# Binder design against an archease domain-containing protein

The target was an archease domain-containing protein from the Parcubacteria group.

Target sequence: MNRFEILEHTGDVKIRVCGRTQEELFQNAMEGMFHILNPEPNSPAGGKNLKKRTIKIQALDINALLVDFLNEVNYLRQVHGETYGKVYFQQFSDTALEVELEGDEVREFGEDIKAATFHDLDIHQNKKGEWETDIVFDV

Starting minibinder sequence: MDYREYLEKFVERLSKSEREELLRQVEKIAEIEDEKEQIKKFIEMLEKGNSAKARYLLRLIEEFKLEEPEKFREFLKFFFSLLQ

Folding the sequences together gives this model.
């Protein structure tokens, strides 16, 4: 499987995400979310002023951690008008993360996301040993 | 962090259909008069579901020891109020 794929759902958007590690799963989930949002950059390619944002989260399990991560990213991109292409993990466990997001200004988003939800969420290792889950976004 | 904050965030992250389904289930369980049976049925519902949200709620109950009857009753009332 590619890093993510879009699965059609009436009224919602569903993606399937995988990664060789849980950190890669989180990175690829964020990339899938921005694919849905369809950002239009504010500047020509090669912008100078990279935007950096820090997220620190504690959750009771890895599924809640992913949902909270995606919703915090969604919040930050919306209030700052930004897209993020890279996640740098400073700390990561099943119940906590501290990351730096790196990205750019966005002129507008082609779509909106209200929230990442718990629907069909189940982070697990598939038969290839890759980490995998579906994610349903409320749009 | 108090369990209430975790539960508030959990409910905020439910889809509309999930929220409506849980509301129905919690309403039905809240009608059970016997405290031991009420707790048992709630846990059985979560175990039967075997979903990320069911496992999260089971973890929350365990972490904050909400299986004690008085605590469970308060938890269920609060959860119900959030789902409405």

All structures and binding changes described here were predicted by computation, not observed in experiments.

Step 1. The binder received three replacements: phenylalanine 10 to tyrosine, alanine 52 to phenylalanine and glutamate 63 to tryptophan. Predicted binding heavily favored the starting design, which remained the incumbent, or best design so far. Phe10 had rested against target Phe118, and Ala52 against target Asn63 and Leu121. The variant could not be placed reliably, perhaps because of the added bulk.

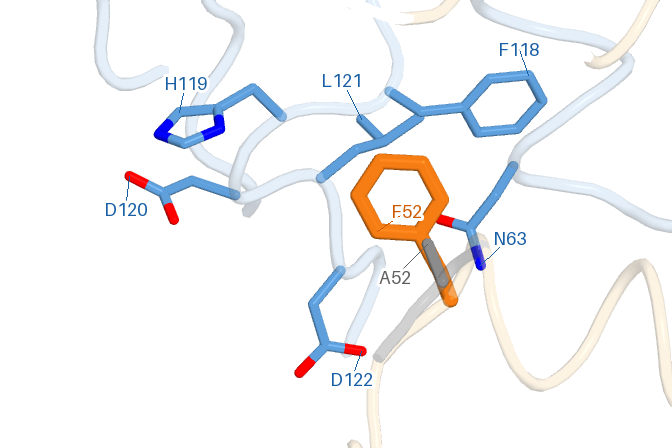
Alanine 52 to phenylalanine, overlaid on the earlier pose near target Asn63 and Leu121, with the old side chain gray, the new one orange and target residues blue. In every panel, a dashed line is a polar contact in that particular model; the description keeps to bonds found in a majority of the models.

Step 2. With phenylalanine 10 changed to methionine and serine 15 to phenylalanine, the binder was predicted to hold far more loosely. The original residues had touched target Phe118 and Thr117, respectively. No dependable complex emerged to show which replacement did the damage.

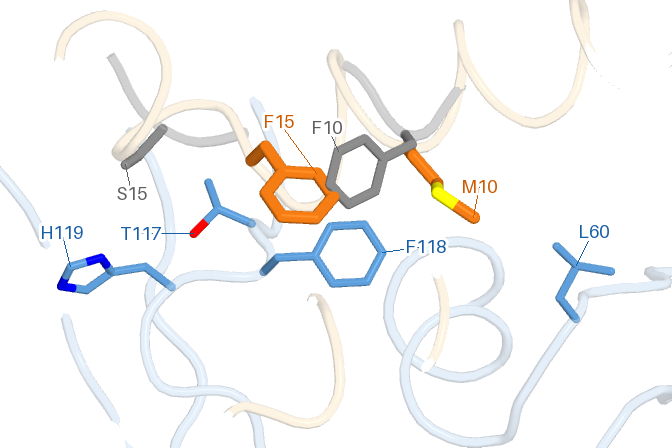
Phenylalanine 10 to methionine and serine 15 to phenylalanine, overlaid on the earlier pose near target Thr117 and Phe118.

Step 3. Tyrosine 6 to phenylalanine, arginine 13 to leucine and arginine 55 to glutamine sent predicted affinity sharply down. Tyr6 had met target Leu60, while Arg13 and Arg55 had formed salt bridges with target Asp68 and Asp122. Removing polar groups may have mattered, but the variant's contacts were too uncertain to tell.

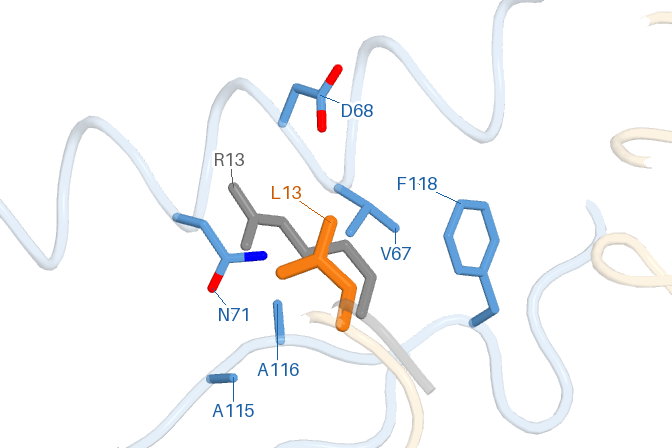
Arginine 13 to leucine beside target Val67, Asp68, Asn71 and Phe118.

Step 4. Glutamate 18 to glutamine had the advantage over the incumbent in predicted binding and was carried forward. The neutral amide kept the packing against target Phe118 and His119 and the hydrogen bond to the latter's backbone. Binder Ser15 gained packing and a hydrogen bond with target His119, and binder Arg13 reached target Ala64. Removing the charge may have let this region settle closer.

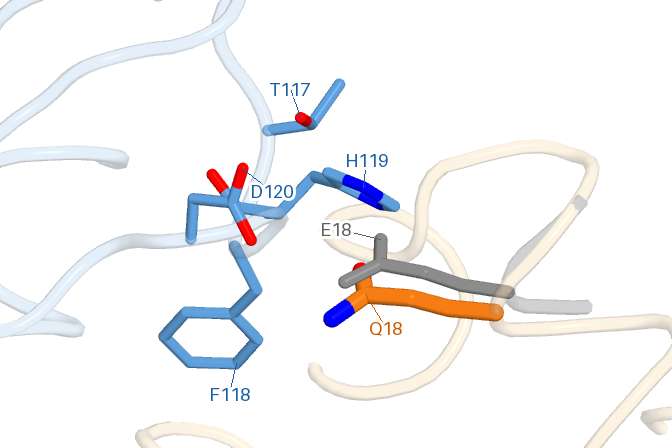
Glutamate 18 to glutamine beside target Phe118 and His119.

Step 5. Once serine 15 went to isoleucine, alanine 52 to glutamine and arginine 59 to glutamate, modelled binding was far looser. Ser15 had hydrogen-bonded to target His119, Ala52 had nestled against target Asn63, Phe118 and Leu121, and Arg59 had bonded to the backbone of target Leu60. Without a credible new arrangement, any of these could have been responsible.

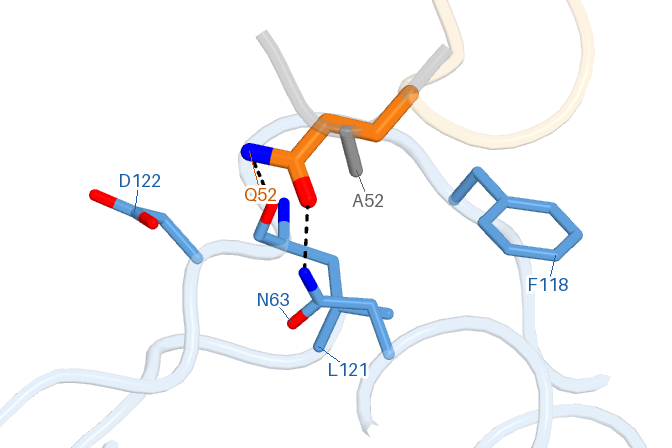
Alanine 52 to glutamine beside target Asn63, Phe118 and Leu121.

Step 6. Serine 15 to alanine lowered predicted affinity steeply. The variant had no reliable placement, although only a hydroxyl had been removed. This suggested that the hydrogen bond from this binder loop to target His119 was an important anchor.

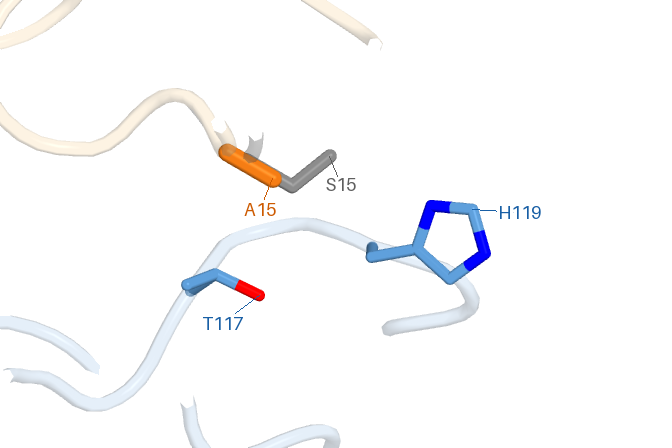
Serine 15 to alanine beside target Thr117 and His119.

Step 7. Phenylalanine 10 to tyrosine, arginine 13 to glutamine and alanine 52 to glycine left a large predicted advantage with the incumbent. All three original residues had touched target Phe118. Disturbed packing around that ring, or glycine loosening the binder's fourth helix, might explain why no convincing complex appeared.

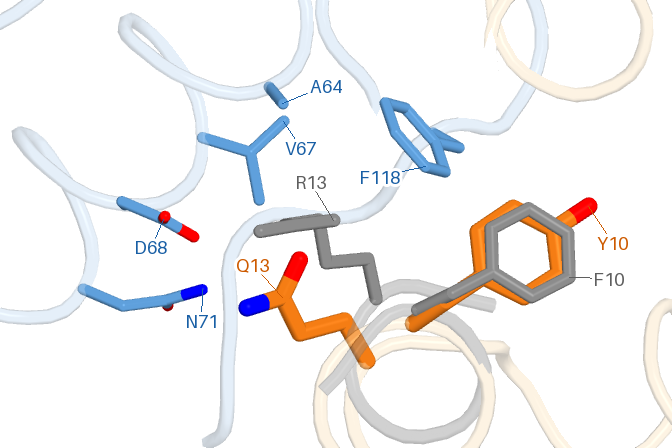
Arginine 13 to glutamine and phenylalanine 10 to tyrosine, overlaid on the earlier pose near target Asp68 and Phe118.

Step 8. After arginine 13 to aspartate and leucine 14 to isoleucine, the binder was expected to bind much more weakly. Leu14 had only grazed the target, whereas Arg13 had paired with target Asp68. Repulsion between two aspartates was a plausible cause, though the new geometry was unresolved.

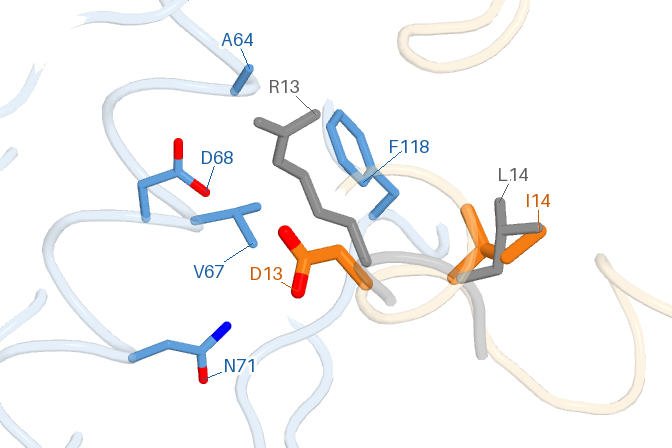
Arginine 13 to aspartate and leucine 14 to isoleucine near target Asp68 and Phe118.

Step 9. Tyrosine 56 to alanine with arginine 59 to methionine brought computed affinity far down. Tyr56 had covered target Leu60, Ala64 and Phe118, and Arg59 had packed and hydrogen-bonded at target Leu60. The variant found no trustworthy position, possibly because it stripped cover from this hydrophobic patch.

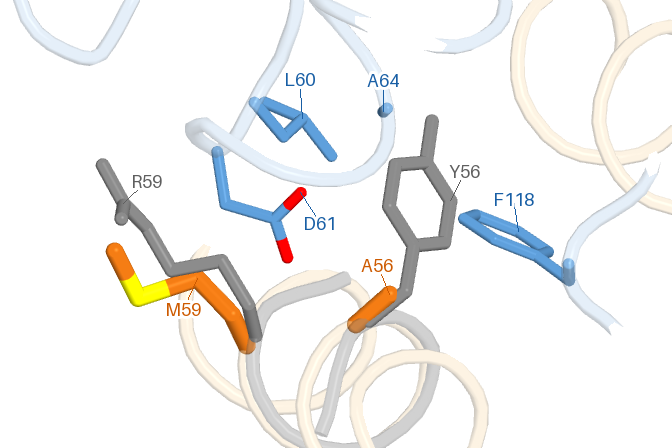
Tyrosine 56 to alanine and arginine 59 to methionine, overlaid on the earlier pose near target Leu60 and Ala64.

Step 10. Lysine 9 to arginine, arginine 13 to histidine and lysine 53 to glutamine gave the variant a large predicted advantage, making it the incumbent. Arg9 kept the salt bridge to target Asp68 and added a hydrogen bond to the backbone of target Gln58. His13 traded its predecessor's salt bridge for packing and a hydrogen bond with Asp68, retaining the backbone-to-backbone bond with target Phe118. Position 53 still only brushed that residue. Binder Tyr6 gained contact with target Ala59, while binder Ala52 lost contact with Phe118. The wider polar network may have helped, but no single replacement could be credited.

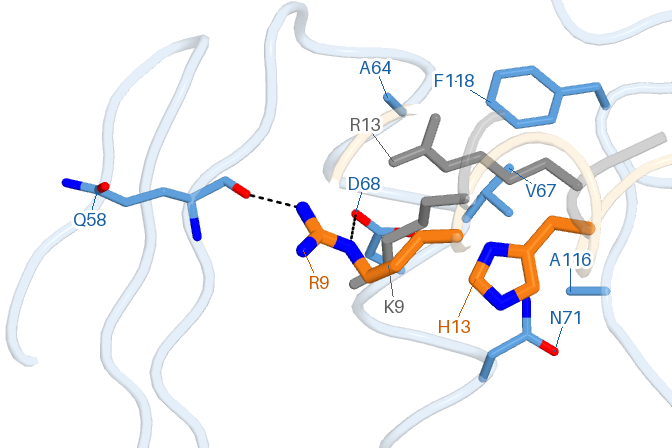
Arginine 13 to histidine and lysine 9 to arginine near target Gln58, Asp68 and Phe118.

Step 11. With arginine 55 changed to glutamine, the binder was predicted to bind about as before, and the incumbent stayed. The salt bridge to target Asp122 gave way to a glancing contact with target Asp61. That bridge apparently contributed little, as often happens when water competes for the charges.

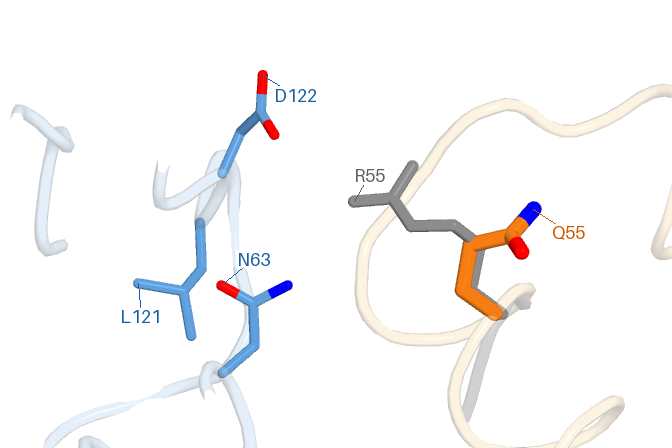
Arginine 55 to glutamine near target Asn63, Leu121 and Asp122.

Step 12. Glutamine 18 to asparagine left predicted affinity roughly flat and was not kept. The shorter amide lost packing against target Phe118 and His119 but made a hydrogen bond to His119, which may have compensated.

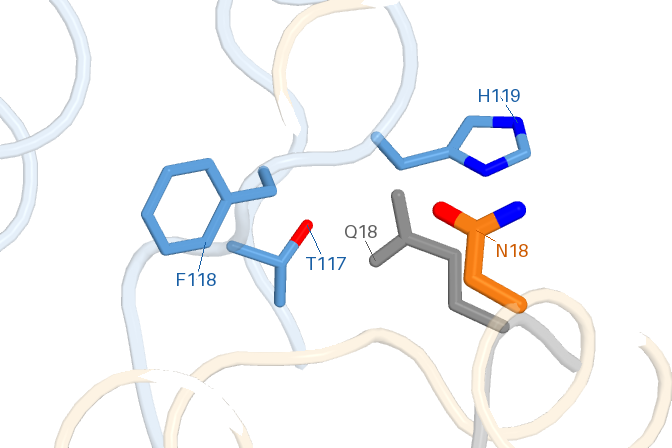
Glutamine 18 to asparagine beside target Phe118 and His119.

Step 13. Against tyrosine 6 to methionine, leucine 14 to tyrosine and serine 15 to tyrosine, the incumbent held a wide predicted lead. Tyr6 had lain against target Ala59 and Leu60, and Leu14 had skimmed target Thr117. The new contacts were indeterminate, but step 6 suggested that losing Ser15 could suffice.

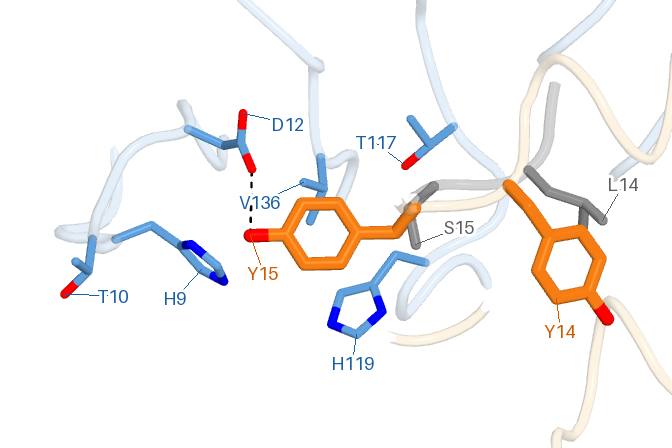
Serine 15 to tyrosine and leucine 14 to tyrosine near target Thr117 and His119.

Step 14. Once glycine 49 went to aspartate and alanine 54 to serine, the binder was predicted to bind more tightly, and both were retained. Neither position made steady contact with the target before or after, so the contacts did not explain the gain.

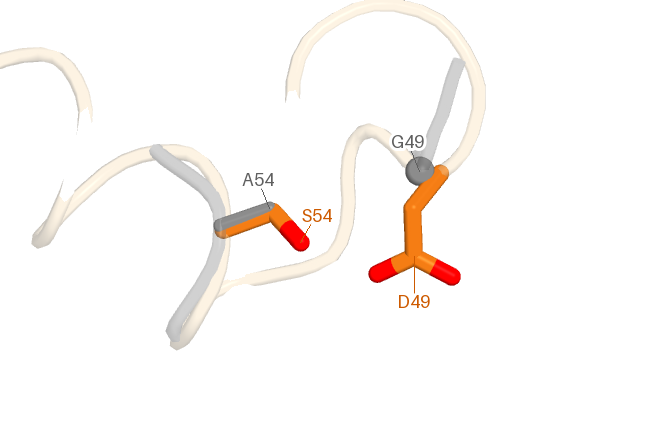
Glycine 49 to aspartate and alanine 54 to serine, with no target residue close enough to draw.

Step 15. Alanine 52 to arginine drove predicted affinity far down. Arg52 formed a salt bridge with target Asp122 but gave up alanine's packing against target Asn63 and Leu121. Binder Arg55 lost its own bridge to Asp122, and binder Gln18 lost a hydrogen bond to the backbone of target Phe118. The long side chain probably disrupted a site suited to a methyl group.

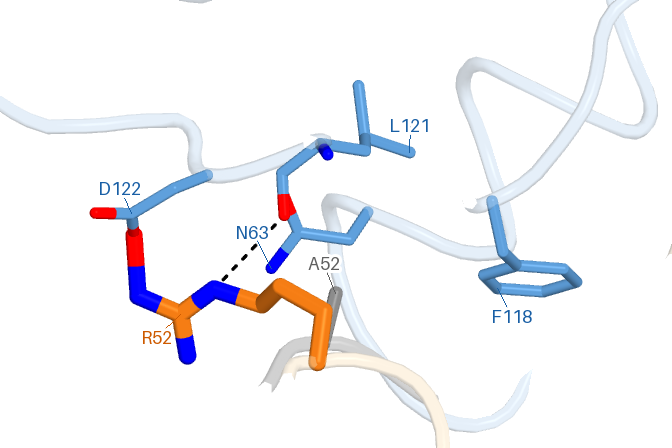
Alanine 52 to arginine beside target Asn63, Leu121 and Asp122.

Step 16. Methionine 1 to proline, lysine 41 to glutamate and methionine 45 to tyrosine roughly tied with the incumbent in predicted binding and were dropped. None of these positions engaged the target steadily in either design.

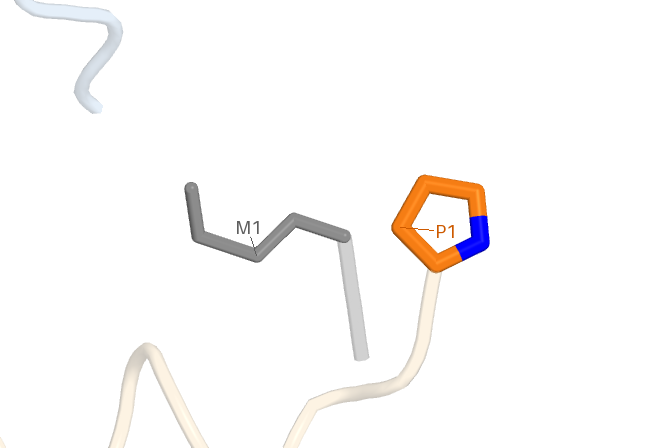
Methionine 1 to proline, with no target residue close enough to draw.

The best design came from step 14 and was predicted to bind far better than the start. It carried Arg9, His13, Gln18, Asp49, Gln53 and Ser54.

Final sequence: MDYREYLERFVEHLSKSQREELLRQVEKIAEIEDEKEQIKKFIEMLEKDNSAQSRYLLRLIEEFKLEEPEKFREFLKFFFSLLQ

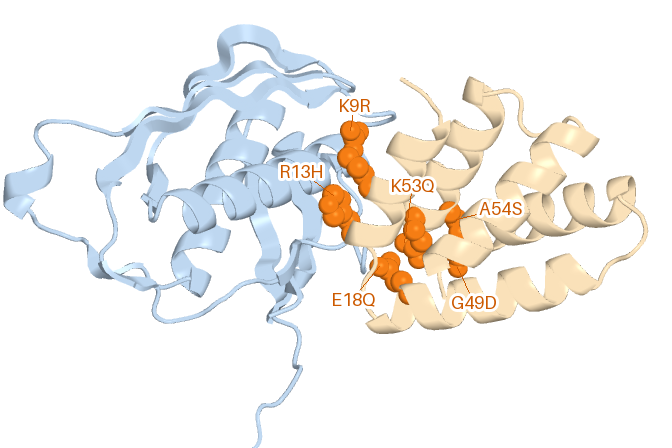
The final complex, with the target pale blue, the binder pale orange and side chains that differ from the start as orange spheres.

The predictions favored a binder that engaged target Thr117 to His119 through a small hydroxyl side chain at position 15 and a neutral amide at 18. They also favored alanine at 52, against target Asn63 and Leu121. Evidence from combined replacements supported arginine at 9 and histidine at 13 around target Asp68, phenylalanine at 10 against target Phe118, and Tyr6, Tyr56 and Arg59 around target Leu60. The clearest changes to avoid were removing the hydroxyl at 15 and putting a long, charged residue at 52. A salt bridge to target Asp122 appeared dispensable, and was not worth the loss of neighboring packing.